Client: My target is the thiosulfate oxidation carrier protein SoxY from Zoogloea: MNRRIFLELFSKAGAVAPFIGSGLLRPGQALAVDFNRAPFEAKTAADVLRLTGTGGAEATRDIFLKVPEVAENGASVPIEIASNIPGTTRLMVIIDKNPLPLALQFNFGPEAVPRLQTRLRMAESSRLRIVATAAGKHYTVFRDVKVTVGGCGD

My starting design is an 82-residue minibinder: MKKKEKKIEILFMPEPGEYPVFLVRVKENGEIEVIRLNLKNEEDRKKFEEKKKDAVVIQLPNPKEYADELMRITIYVLKEVQ

Predicted starting complex, target first:
């Protein structure tokens, strides 16, 4: 049923974005992109941070994070993120109270802008955290988001 | 040289049980390549290892809880202005 939307035609047509550019990574930086699914299976934000080695991330004012203070529909919460930290190669989005808190991971090459917009599911009211990695250091910002529909009773 | 941000929108429907990864790259001719991989599949793992260094890599959780929900992800790259 849902598979007909998933067809490779949508993968090609998912480029409804008129995009031209280079995703080319600088030499050496390509080796920083790894495949590690264990953090995506972690059931707590603490375990995500531990498994990614980012528990020591420092609070920063150099990550732009736009989310509503109150989301009326937890099934589709808009988020905009931009890192102003030079050399950012990775952004992680962590939603503490989701059943799987690691919601997304983006790895960026030198031609990519460390900026993204998406809509994410929040199962209930939760802290939403961004962890950015730049030059081997980790940085974080968070917002507390209240969700009206999707399990929030308060 | 002067650069502009170029917007890419990816729309997709997650499948339950997959290990979804998107590779987004700009080919030498300027065309956008968006490759969806399921890293449970060995051929997809090989393609991932070959292509990841030239791409923006987007990794998602196992979508058992997100199945049948259309997702939209917008990312940006810098392009030289002619």
């Amino acid at each position: 049923m849902n598979r007909r939307i998933f067809l490779e035609l949508f993968s090609k047509a998912g480029a409804v974005a008129p995009f031209i550019g280079s995703g080319l990574l600088r030499p050496g930086q390509a080796l920083a992109v790894d495949f590690n699914r264990a953090p995506f299976e972690a059931k707590t934000a603490a375990d995500v941070l531990r498994l990614t080695g980012t528990g020591g991330a420092e609070a920063t004012r150099d990550i732009f994070l736009k989310v509503p203070e109150v989301a009326e529909n937890g099934a589709s919460v808009p988020i905009e993120i931009a890192s102003n930290i030079p050399g950012t190669t990775r952004l992680m989005v962590i939603i503490d109270k989701n059943p799987l808190p690691l919601a997304l991971q983006f790895n960026f090459g030198p031609e990519a802008v460390p900026r993204l917009q998406t809509r994410l599911r929040m199962a209930e009211s939760s802290r939403l955290r961004i962890v950015a990695t730049a030059a081997g250091k980790h940085y974080t910002v968070f917002r507390d988001v209240k969700v009206t529909v999707g399990g929030c009773g308060d | 040289m002067k650069k502009k941000e170029k917007k890419i929108e990816i729309l997709f429907m997650p499948e339950p049980g997959e290990y979804p990864v998107f590779l987004v790259r700009v080919k030498e001719n300027g065309e956008i390549e968006v490759i969806r991989l399921n890293l449970k599949n060995e051929e997809d793992r090989k393609k991932f290892e070959e292509k990841k260094k030239d791409a923006v890599v987007i990794q998602l959780p196992n979508p058992k809880e997100y199945a049948d929900e259309l997702m939209r992800i917008t990312i940006y790259v810098l392009k030289e202005v002619q």

How does it sit?

Consultant: Every structure here, like every gain, loss or tie, is a computational estimate rather than a measurement. Binder strand 4 pairs backbone to backbone with target Gln105 and Asn107, and strand 5 with target Glu111, Val113 and Gln117. Nonpolar side chains cover target Leu104 and Phe106, with salt bridges around the edges. Residues I don't label as the target's are the binder's.

Client: Is Met13Tyr+Glu18Asp an improvement or a regression in binding?

Consultant: Neither; it is predicted to perform on par. Both are loop positions. Tyr13 rests against target Phe6, which methionine only grazes, while neither acid at 18 holds a contact. The pose shifts without evident benefit, and the starting design remains the incumbent.

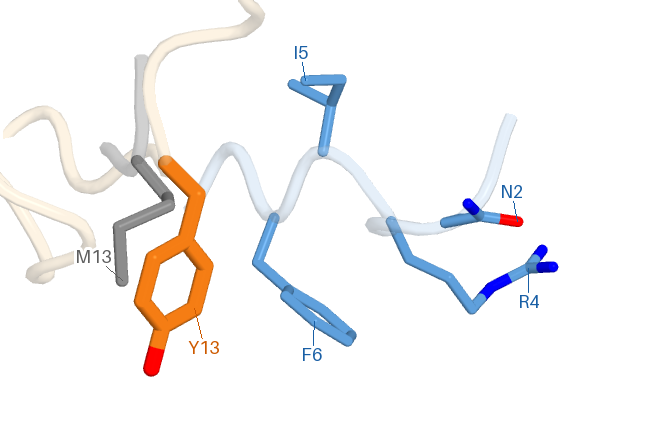
Met13Tyr near target Ile5 and Phe6, with the old side chain gray, the new one orange and target residues blue. Each close-up shows one of several predicted models, with close polar atoms joined by dashes; some don't hold up in repeat predictions, and the text doesn't count them.

Client: Is Pro16Ser+Gly30Tyr worth synthesizing for tighter binding?

Consultant: No, it is predicted to bind far worse, and has no reliable placement. Neither Pro16, in a loop, nor Gly30, in strand 3, has a lasting target contact to lose. Proline and glycine often shape a fold, so the damage may be internal.

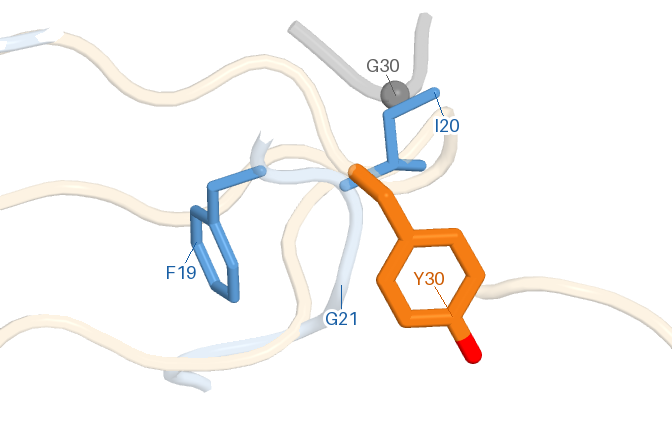
Gly30Tyr, overlaid on the earlier pose, near target Phe19, Ile20 and Gly21.

Client: Characterise the binding outcome of Glu9Tyr+Gly30Trp.

Consultant: Severely impaired in the prediction, again without a trustworthy pose. Glu9, in strand 1, also lacks a stable contact. Both steps put an aromatic at 30, hinting that bulk fits poorly there, though neither isolates it.

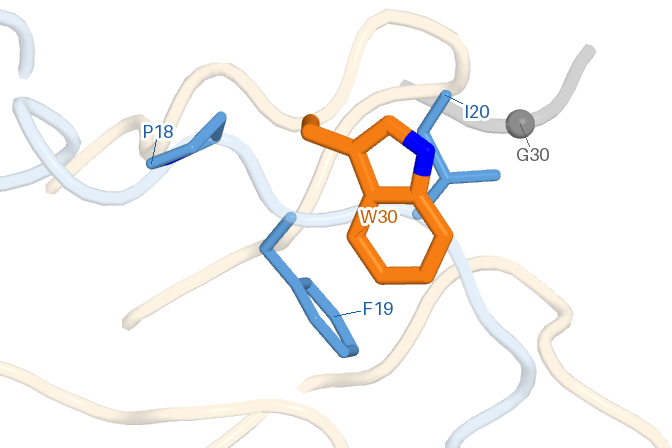
Gly30Trp, overlaid on the earlier pose, near target Pro18, Phe19 and Ile20.

Client: Explain what Gly17Asp+Val57Ile does to binding.

Consultant: It enhances predicted binding and becomes the incumbent. Loop position 17 stays out of steady contact. In strand 4, Ile57 keeps valine's packing against target Val33 and backbone bond to target Asn107. As the pose shifts, Lys52 gains a salt bridge with target Asp34, and Tyr76 loses its hydrogen bond to target Gln117. Neither substitution can take sole credit.

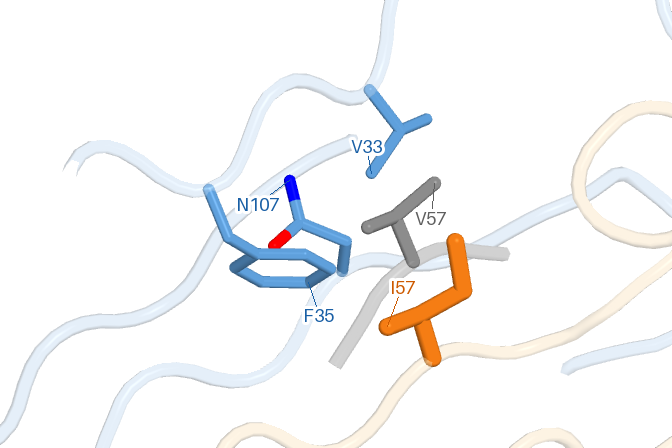
Val57Ile beside target Val33, Phe35 and Asn107.

Client: Does Val56Met improve on that incumbent or regress?

Consultant: It is a predicted improvement, and is carried forward. Both side chains lie against target Phe106 and Ala112 from strand 4, but the longer, flexible methionine may fill that nonpolar patch better. The pose adjusts: Pro61 reaches target Leu100 and Tyr76 regains its bond to target Gln117, while Lys52 loses one to target Val33's backbone.

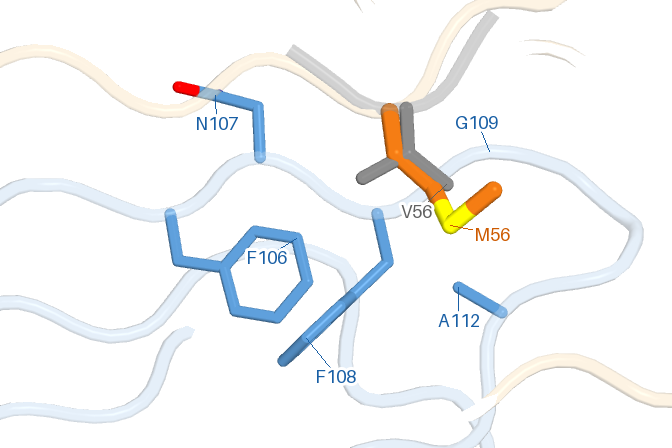
Val56Met with target Phe106, Phe108 and Ala112.

Client: Would Leu60Thr be worth making?

Consultant: No, expect much weaker binding. Leu60, in strand 4, covers target Leu104 and makes a backbone hydrogen bond to target Arg37. Shorter, polar threonine only skims both. In the shifted pose Ile58 and Pro61 also lose packing, despite a new bridge from Glu69 to target Arg121. Leucine probably anchors this hydrophobic cluster.

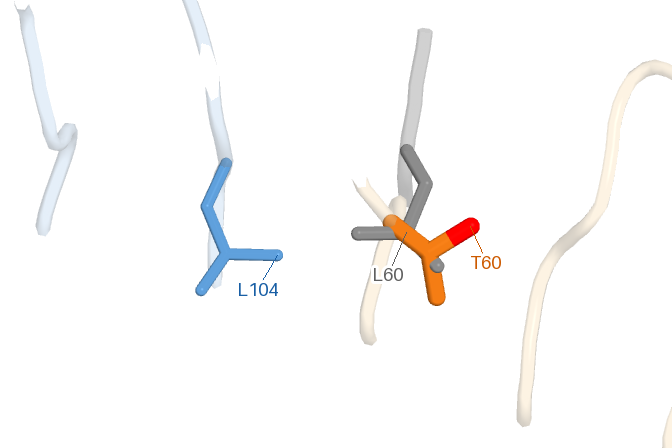
Leu60Thr beside target Leu104, with the old binder overlaid on the new pose.

Client: How would you characterise Glu5Lys+Ile75Leu?

Consultant: Modelled binding is greatly impaired. In strand 1, Glu5's salt bridge with target Arg115 gives way to two positive charges side by side. In strand 5, Ile75 sits against target Phe106, which leucine hardly reaches. Repulsion, looser packing or both could be responsible.

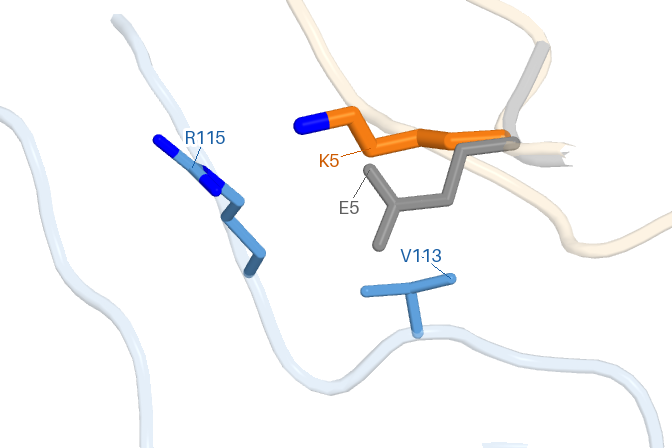
Glu5Lys beside target Val113 and Arg115.

Client: What does Glu49Asp do?

Consultant: It leaves predicted binding essentially unchanged, so Glu49 stays. This helix 1 residue lies near target Asp34, and shortening it still leaves two negative charges close together.

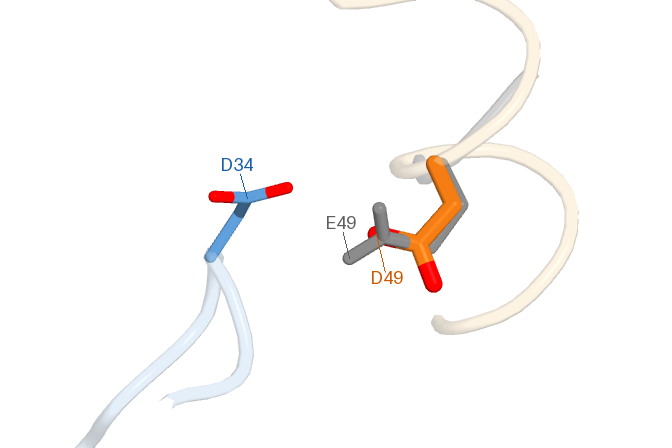
Glu49Asp near target Asp34, with the old binder overlaid on the new pose.

Client: Is Pro61Lys+Thr74Ser a gain or a regression?

Consultant: A large predicted regression. Pro61, in the loop after strand 4, nestles among target Phe40, Leu100 and Ala103, while Thr74 pairs strand 5 with target Gln117. The variant docks differently, with Lys61 brushing target Phe19 and Ser74 pairing with target Glu8. Lysine plausibly suits that nonpolar niche badly, but serine also favors strands less than threonine.

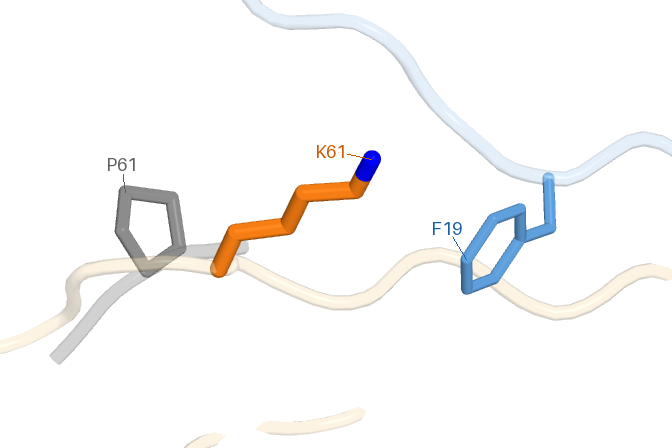
Pro61Lys near target Phe19, with the old binder overlaid on the new pose.

Client: Should I synthesize Ile57Val+Glu69Arg for tighter binding?

Consultant: Probably not; computed binding looks unchanged, and the incumbent stands. Valine keeps the backbone bond to target Asn107. At loop position 69, glutamate holds no contact and arginine merely grazes target Ala75. Either beta-branched residue seems acceptable at 57.

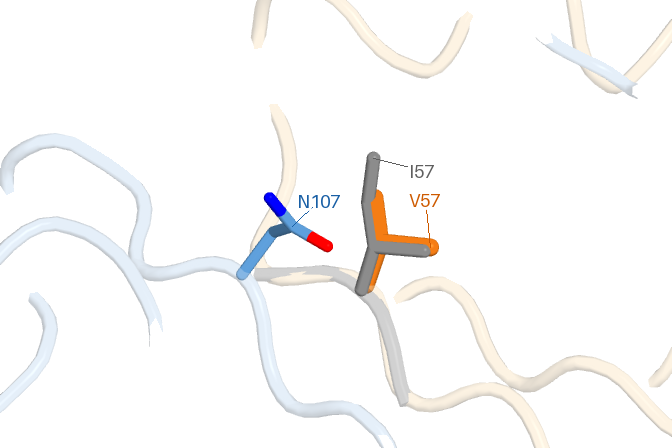
Ile57Val beside target Asn107, with the old binder overlaid on the new pose.

Client: Characterise the outcome of Pro20Asn.

Consultant: Predicted binding is sharply impaired. Pro20, in strand 2, only brushes target Arg37, and asparagine loses even that. The pose shifts, bringing Lys40 near that same positive residue. Tyr19 loses its hydrogen bond to target Glu41, Leu60 its bond to target Arg37, and Ile58 its packing on target Leu104. The rigid proline may hold its surroundings in place.

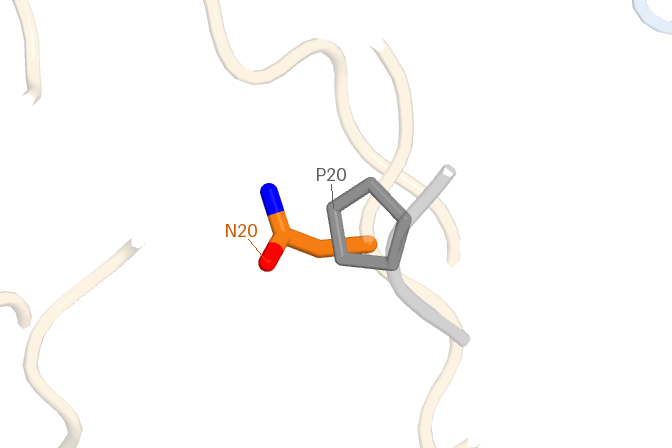
Pro20Asn, with the old binder overlaid on the new pose and no target residue close enough to draw.

Client: Explain the effect of Ile57Arg+Leu78Ile.

Consultant: It badly impairs modelled binding. The binder adopts another pose, where Arg57 lacks the backbone bond to target Asn107. In strand 5, Ile78 still meets target Val113 but loses leucine's backbone bond to target Glu111. Both strands lose pairing, and I cannot apportion the blame.

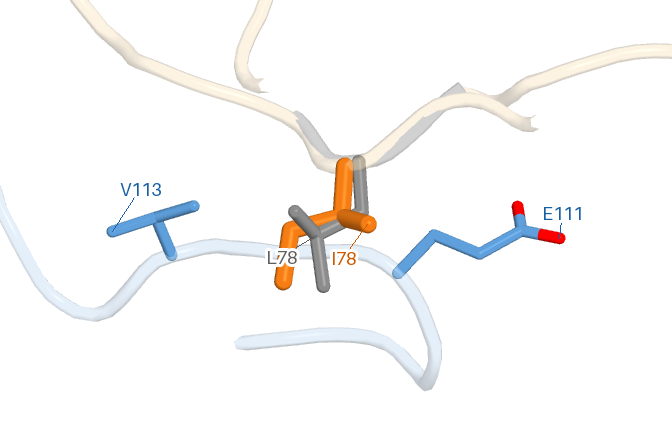
Leu78Ile beside target Glu111 and Val113.

Client: Is Glu5Leu+Met56Pro better or worse than the incumbent?

Consultant: Far worse, by prediction. Leu5 still touches target Val113 but cannot bridge to target Arg115. Pro56 keeps target Ala112 and loses target Phe106. The pose shifts and Ile58, Leu60 and Pro61 shed contacts, which new ones from Gln59 and Asn62 apparently fail to offset.

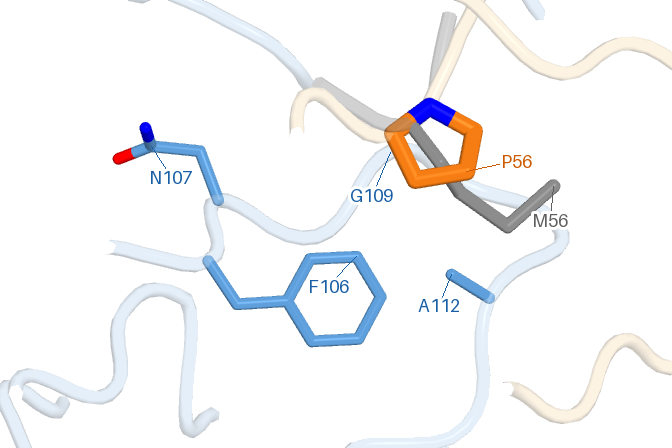
Glu5Leu's partner substitution, Met56Pro, near target Phe106 and Ala112, with the old binder overlaid on the new pose.

Client: Is Lys52Arg+Tyr66Phe worth synthesizing?

Consultant: No, it is predicted to bind worse. In helix 1, Arg52 forms a salt bridge with target Asp34, where lysine only skims target Val33. Loop residue 66 loses its hydroxyl but still leans on target Arg121. These contacts don't explain the decline.

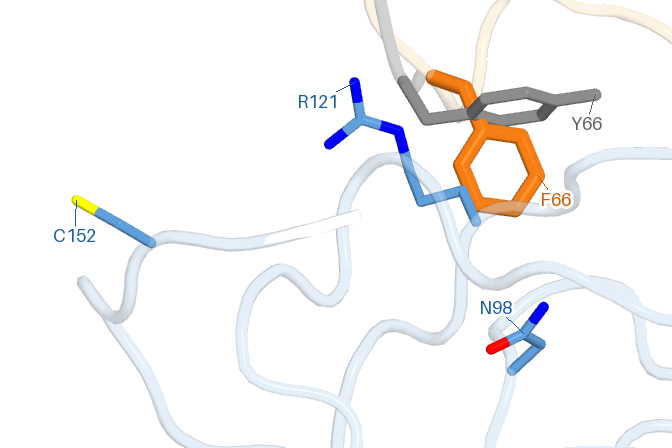
Tyr66Phe with target Asn98, Arg121 and Cys152.

Client: Characterise binding for Asp54Arg.

Consultant: Impaired, the prediction says. Loop residue Asp54 lightly touches target Pro110; arginine has no lasting contact, though Arg45 picks up target Leu31. Such small contact changes leave the cost of this charge reversal unexplained.

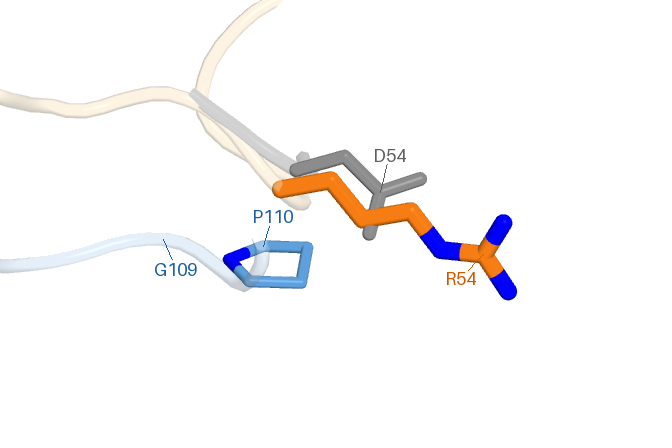
Asp54Arg near target Gly109 and Pro110, with the old binder overlaid on the new pose.

Client: What does Tyr66Val+Val77Asn do to binding?

Consultant: It impairs predicted binding severely, and no dependable pose emerges. Valine removes the ring lying against target Arg121. Val77 only skirts target Glu111, Ala112 and Val113, but asparagine is a poor strand former and might unsettle strand 5. Either could matter.

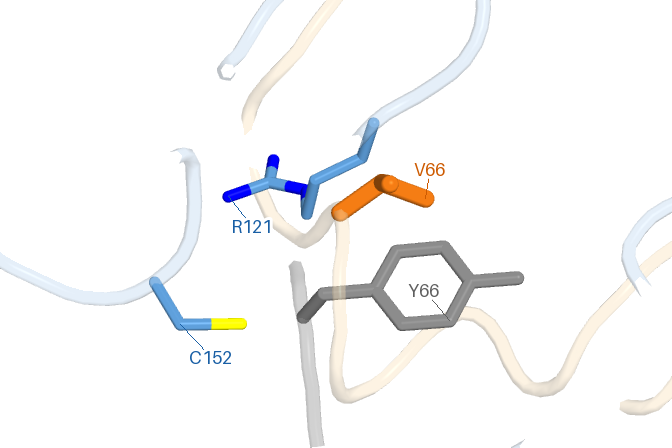
Tyr66Val, overlaid on the earlier pose, near target Arg121 and Cys152.

Client: Is Met56Pro alone an improvement or a regression?

Consultant: A large predicted regression, with no credible docking, so proline is damaging even with Glu5 intact. It removes the methionine lying against target Phe106 and Ala112, and its constrained backbone probably distorts strand 4 beside the pairing at 57.

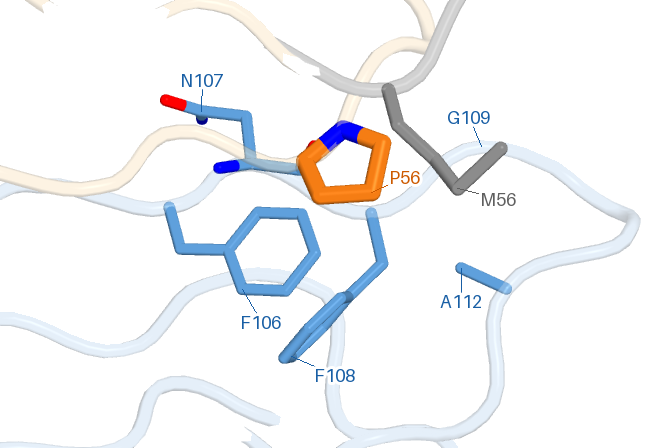
Met56Pro, overlaid on the earlier pose, near target Phe106, Asn107 and Ala112.

Client: Which design is best overall?

Consultant: The one carrying Gly17Asp+Val56Met+Val57Ile. It is predicted to bind far better than the start, with a confidently modelled interface.

Its sequence is: MKKKEKKIEILFMPEPDEYPVFLVRVKENGEIEVIRLNLKNEEDRKKFEEKKKDAMIIQLPNPKEYADELMRITIYVLKEVQ

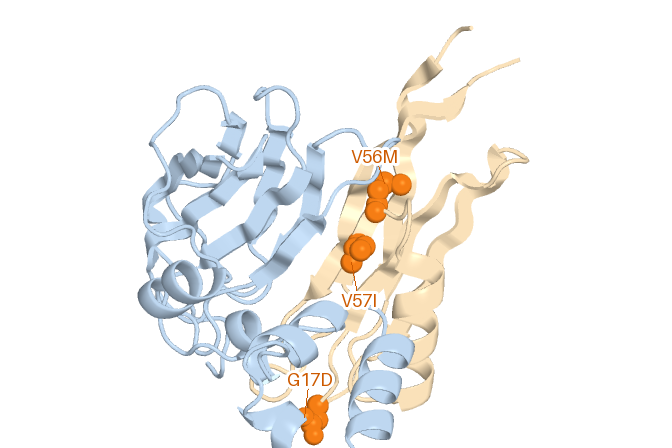
The whole final complex, with the target pale blue, the binder pale orange and side chains that differ from the start as orange spheres.

Client: So what does this target want from a binder?

Consultant: The predictions favor two intact strands pairing with its backbone, through binder positions 57 and 59 on one, and 74, 76 and 78 on the other. They favor nonpolar cover for target Leu104 and Phe106: methionine at 56, leucine at 60, and the retained Ile58 and Ile75. Position 57 appears to accept valine or isoleucine, and Pro20 seems to support the arrangement indirectly.

Around that core, the best design keeps Pro61 against target Phe40, Tyr66 against target Arg121, Tyr19 bonded to target Glu41, and an acid at 5 facing target Arg115.

The predictions argue against proline at 56, threonine at 60, asparagine at 20 and arginine at 54. On evidence from paired substitutions only, they also discourage aromatics at 30, losing the acid at 5, and charged residues at 57 or 61.